# Side-chain edits in a minibinder against a Serratia phage NinX family protein

The starting design is a helical, 63-residue minibinder modelled against a NinX family phage protein from Serratia.

Target sequence, possibly one domain of the protein: MVINTKCLAGKALNWAVAKALDIDMFINPFNEVMEKQPEHGPVRFEPSTNWGQCGPLIEQFEISLQPPTTRHLNFGRGRGRWEKIEHWTAIVPIQHTNQNDLKSIGELEIPNIGRATGPTPLIAICRAVVDAKLGESVTAPNDLLEAWWASVFNNGDIE

Starting binder: SPSEKKLKLIKRANEKEPSDSAKKLISIAEDGIKNGESFSAILKTSMKVPGFEEVFQIIQELL

Folding the sequences together gives this model.
Amino acid sequence: MVINTKCLAGKALNWAVAKALDIDMFINPFNEVMEKQPEHGPVRFEPSTNWGQCGPLIEQFEISLQPPTTRHLNFGRGRGRWEKIEHWTAIVPIQHTNQNDLKSIGELEIPNIGRATGPTPLIAICRAVVDAKLGESVTAPNDLLEAWWASVFNNGDIE
Amino acid sequence: SPSEKKLKLIKRANEKEPSDSAKKLISIAEDGIKNGESFSAILKTSMKVPGFEEVFQIIQELL
């Protein structure tokens, strides 16, 4: 089943991060992503809710993280408006090794290879990593579709 | 409930892009909720409907 990266949540998001990182993993009978460990039994891989697993991604992917805020949107010379942003934004920046690439873009915005939003910083980070590595959508196992619905809707995030 | 939230989103998807598939999915969810079927059972039946994936994409656009 194709799931848009911007809509990934819960177990489906954890699975997509494990796939993006090429983690040695399996899915248990409860549809949880389990990371195999060389020296002990497997551990639950849940970076969308676990800072210990999510935090290292910030350094690895050089993530730029923006909290909910008010910002000025600039549409050109003297044209702009203030907008209230009510979500977290995470950006995986493009790596430039050529100064001419920076000069040629000459833009107000830095290019990125992944960008996502989320209701928490962990979800935004995880979605941005999946966007950078796998793109705007993922083909998830059908067994995770129920987990996706439960993650998106049980917490009252819709309406 | 997750089943009622799913039903609301399917109804919104049908309002945005009316389809026979979305109307069938609404009927399945309404009957399942009325009969006390689990969310898992309702979802498994829904996934067998031709055009489920198209309605699912529309639902994701509404999120």

Binder helices 1 and 3 lie against a target helix carrying L145, E146, W149 and F153, with helix 1 also reaching the target's tail at I158 and E159. Binder helix 4 runs along the target's N-terminal strand, M1 to N4, and the binder's last residue sits beside target C7 and W148.

All structures and binding changes here are computed, not measured in the lab. Each mutant is built from the running best and compared with it. Residues belong to the binder unless marked as the target's.

## 1. F52H

F52, in helix 4, rests against target M1 and L145. Histidine here is predicted to weaken binding. H52 makes no steady contact, and F56 also loses target L145. The polar ring probably suits this hydrophobic patch poorly.

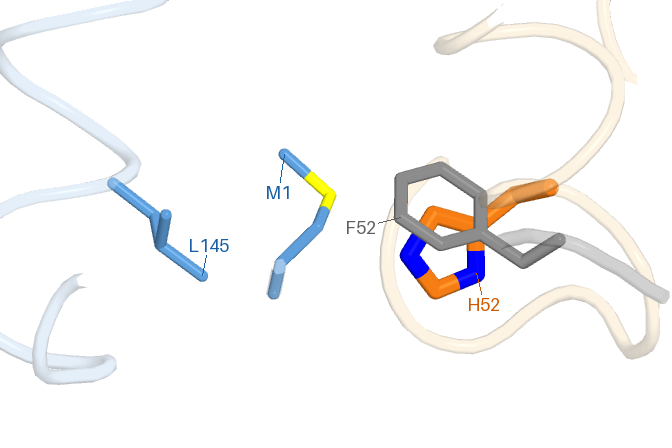
F52H beside target M1 and L145, with the old side chain in gray, the new one in orange and target residues in blue. In every panel, a dashed line is a polar contact in that particular model; the discussion ignores those that don't recur across predictions.

## 2. F52Y and E53L

This mutant changes both F52 and its neighbor E53, which touches target M1. Predicted affinity falls. L53 keeps that contact, but Y52 has no steady partner and L43 loses target L145. Tyrosine's hydroxyl may be unwelcome among nonpolar side chains, though either edit could be responsible.

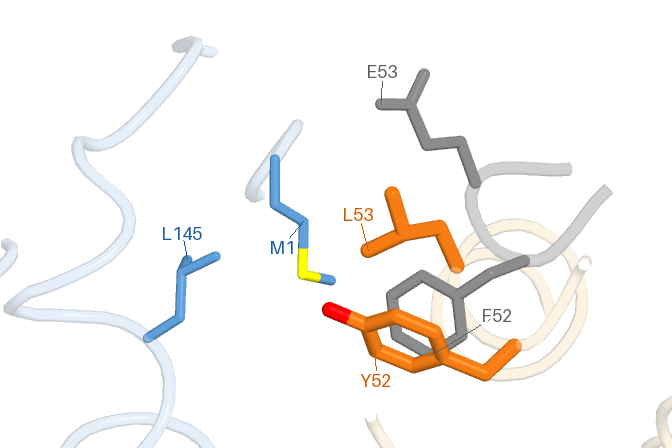
F52Y and E53L with target M1 and L145.

## 3. L9I and E53M

L9, in helix 1, contacts target W149 and I158, while E53 lies against target M1. Predicted binding is reduced. M53 still reaches target M1, but I9 trades both partners for target F153. Isoleucine branches closer to the backbone and may fit less well, although its effect is not isolated.

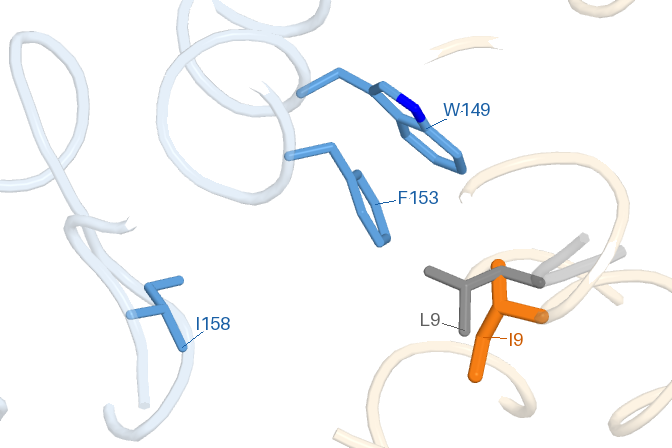
L9I with target W149, F153 and I158.

## 4. I59K and Q60D

In helix 4, I59 touches target W149. Q60 hydrogen-bonds to the backbone of target V2 and N4 and nestles against target I3, C7 and W148. The pair is predicted to weaken binding greatly, and the model cannot place the binder reliably. Both edits bring charge to a largely nonpolar surface, and the shorter aspartate lacks glutamine's hydrogen-bond donor.

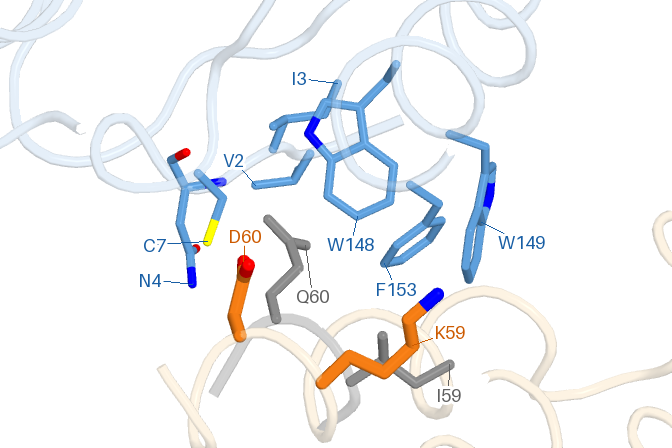
Q60D and I59K, laid onto the earlier pose, near target V2, N4, W148 and W149.

## 5. K6L and E53L

K6, in helix 1, lies against target W149, and E53 against target M1. With leucine at both positions, predicted affinity falls. Each leucine keeps the old partner, and only the contact between F39 and target E146 disappears. The contacts offer no clear explanation.

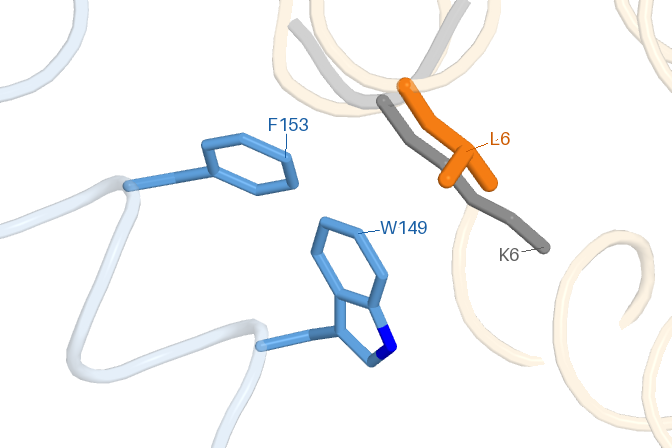
K6L with target W149 and F153.

## 6. L9P and L63Q

L9 contacts target W149 and I158, and the terminal L63 sits among target C7, W148, V152 and I158. Predicted binding is sharply reduced, with no dependable binding mode. Proline probably disrupts helix 1, while glutamine puts a polar group in a hydrophobic hollow. Either might suffice.

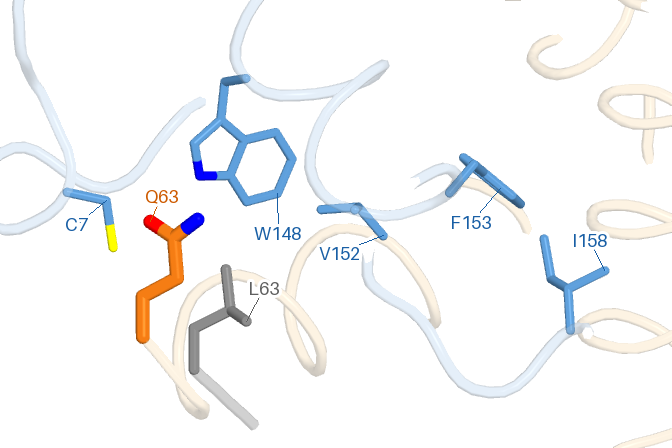
L63Q with target C7, W148, V152 and I158.

## 7. L43H and L63F

L43, in helix 3, meets target L145, E146 and W149, while L63 occupies the hollow by target C7 and W148. Predicted affinity falls steeply, and the binder's position becomes uncertain. Histidine may be too polar for the first site, or phenylalanine too bulky for the second.

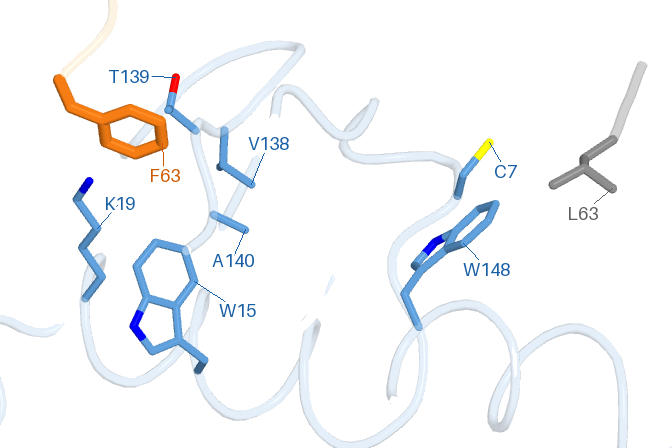
L63F, laid onto the earlier pose, near target C7, W15 and W148.

## 8. L9F and M47Y

L9 lies between target W149 and I158, and M47, in helix 3, touches target N142 and L145. These edits are predicted to weaken binding severely. No trustworthy complex emerges, perhaps because one or both rigid rings crowd spaces that held flexible aliphatic chains.

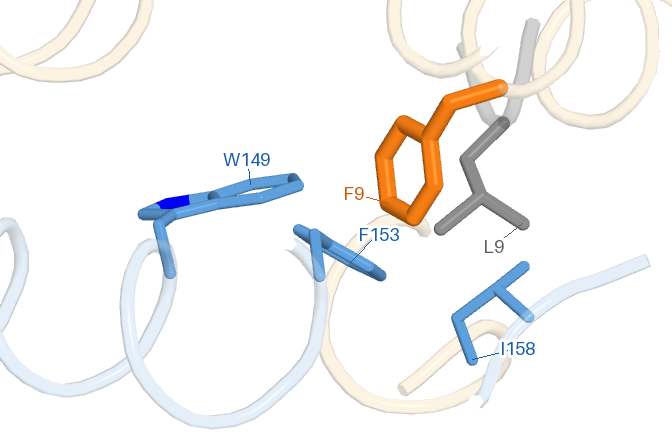
L9F, laid onto the earlier pose, with target W149, F153 and I158.

## 9. P2Y

P2, at the start of helix 1, has no steady target contact. Tyrosine here is predicted to strengthen binding, and the mutant becomes the running best. Y2 lies against target A150 and F153 and hydrogen-bonds to target N154. It likely helps by extending the interface with a ring that offers both nonpolar surface and a polar tip.

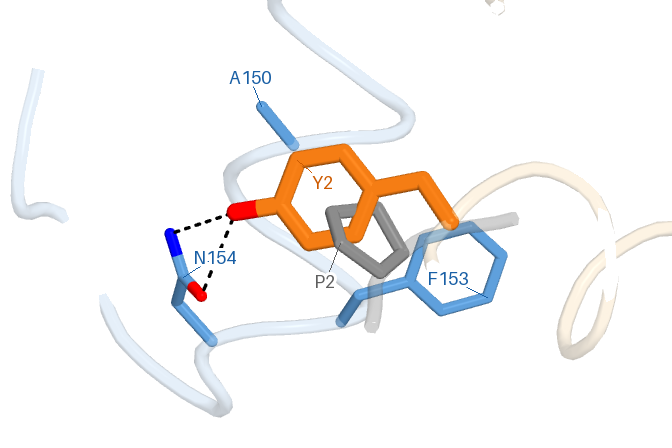
P2Y with target A150, F153 and N154.

## 10. I10L and F56H

I10, in helix 1, makes no steady target contact, whereas F56, in helix 4, touches target M1, I3, L145, W148 and W149. Predicted binding is improved, and both edits are carried forward. H56 retains target M1 and W148 and adds a hydrogen bond to the backbone of target V2, while L10 stays off the interface. The new bond may outweigh the lost packing, or leucine may steady its helix; the two cannot be separated.

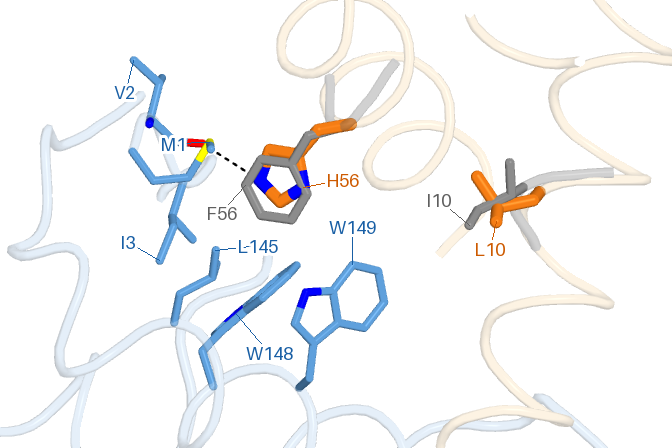
F56H and I10L, with target M1, V2, W148 and W149.

## 11. I59F

I59 sits against target W149. With phenylalanine in its place, predicted affinity falls sharply. F59 still touches the same tryptophan, so the contacts do not explain the drop. The larger ring may strain the surrounding packing.

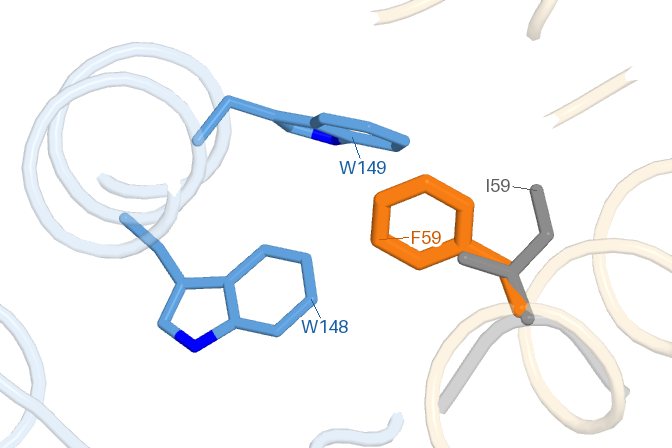
I59F with target W148 and W149.

## 12. Y2L

Y2 contacts target A150 and F153 and hydrogen-bonds to target N154. Leucine is predicted to weaken binding. L2 keeps the nonpolar contacts and adds target W149, but the hydrogen bond is gone and K6 loses target F153. Hydrophobic contact alone apparently gives less than tyrosine's ring and hydroxyl.

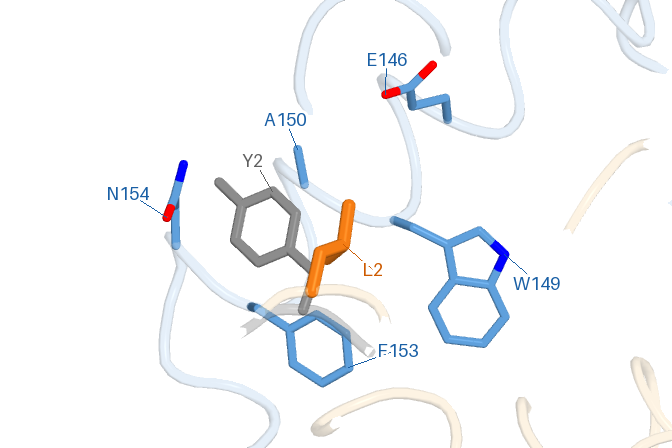
Y2L with target W149, A150, F153 and N154.

## 13. F39Y and E53G

F39, in helix 3, now touches target E146, W149 and F153, and E53 touches target M1. Predicted binding is greatly reduced. Y39 loses target F153, G53 has no steady partner, and H56 loses its backbone hydrogen bond. Glycine may loosen helix 4, or the added hydroxyl may disturb the aromatic cluster.

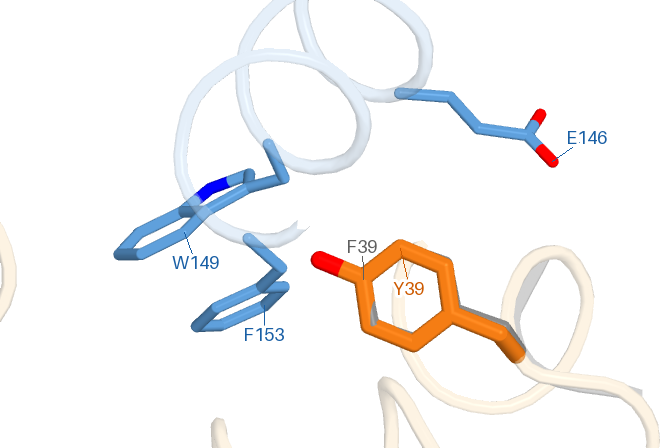
F39Y with target E146, W149 and F153.

## 14. E53Q and Q57T

E53 rests on target M1, while Q57, also in helix 4, only grazes target V2 and N4. Predicted affinity falls a long way. Q53 takes up the backbone hydrogen bonds to target V2 and N4, and T57 brushes target C7. H56 loses its hydrogen bond and L63 leaves target C7. Because Q53 now has partners typical of Q60, helix 4 seems to have slipped along the strand, giving up more than it gains.

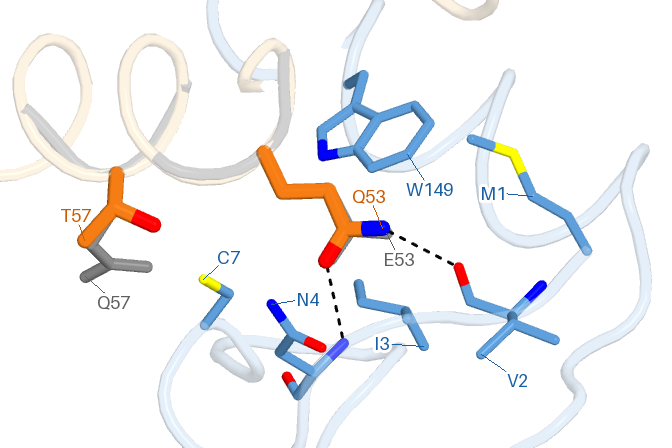
E53Q and Q57T, with the old binder laid onto the new pose, near target M1, V2, N4 and C7.

## 15. K6Y and F52A

K6 contacts target W149 and F153, and F52 by now touches only target M1. Predicted affinity rises, making this mutant the running best. Y6 keeps both aromatic partners, K5 gains a hydrogen bond to the backbone of target F153, and K5 and K8 reach target I158. A52 has no steady contact, and L43 and M47 lose target L145. Tyrosine may seat helix 1 more closely, though alanine could also permit the shift.

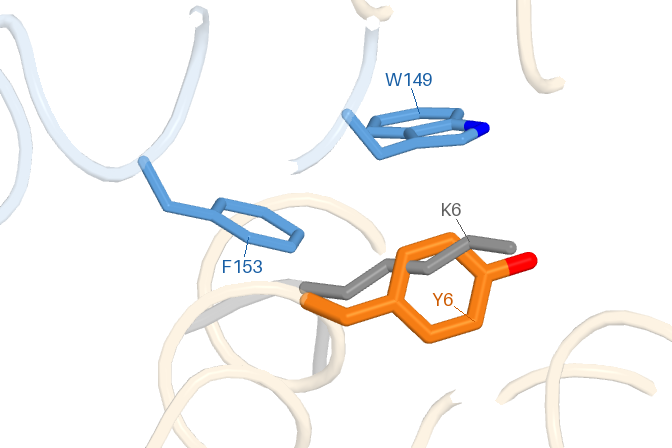
K6Y with target W149 and F153.

## 16. K5M and Q60I

K5, in helix 1, hydrogen-bonds to the backbone of target F153 and touches target I158, while Q60 bonds to the backbone of target V2 and N4. The mutant is predicted to weaken binding drastically, and its placement is unreliable. Neither new side chain can make those hydrogen bonds, a plausible cause, though the edits are not tested separately.

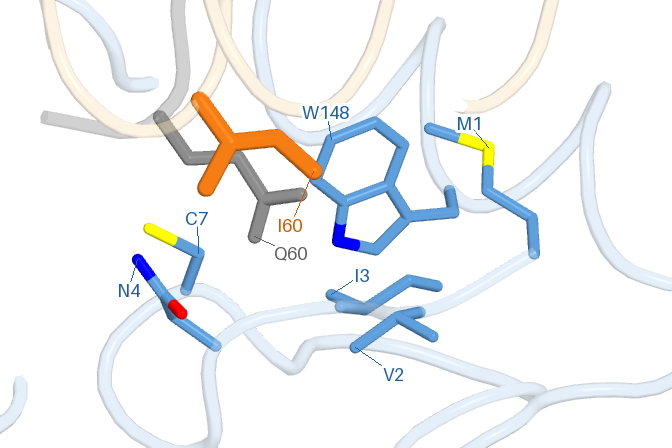
Q60I with target V2, N4, C7 and W148.

## The final design and what the target wants

The overall best is mutant 15, carrying P2Y, K6Y, I10L, F52A and F56H. Its interface is confidently modelled, and its predicted binding is far stronger than the starting design's.

Final binder: SYSEKYLKLLKRANEKEPSDSAKKLISIAEDGIKNGESFSAILKTSMKVPGAEEVHQIIQELL

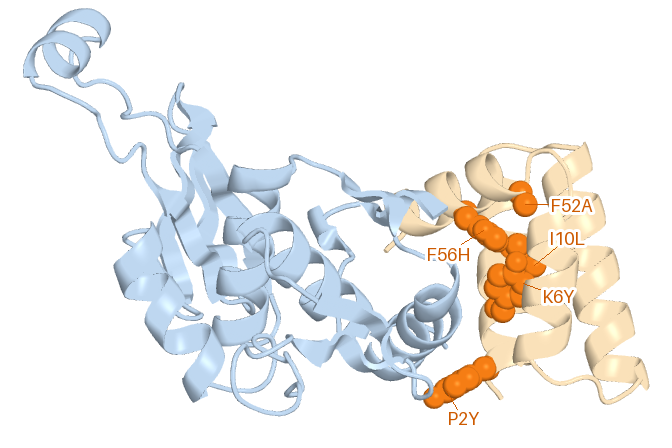
The final complex, with the target in pale blue, the binder in pale orange and side chains that differ from the start as orange spheres.

The predictions favor close nonpolar packing around target W149 and F153, supplied by aromatic Y2, Y6 and F39 and aliphatic L9, L43 and I59. L63 adds an aliphatic cap at target C7 and V152. The clearest single-edit evidence supports tyrosine over proline or leucine at position 2, and isoleucine over phenylalanine at 59.

The target's exposed backbone appears to want polar partners: Q57 and Q60 along the N-terminal strand, K5 at target F153 and K8 at target E159. S40 adds a hydrogen bond to target E146. Histidine is accommodated at 56, and position 52 can be small, at least alongside Y6.

The predictions disfavor extra bulk or polarity at 9, 39, 43, 59 and 63, proline or glycine within the interface helices, and loss of the hydrogen-bonding side chains at 5 and 60. Most of these cautions come from paired edits, so the share of each position remains uncertain.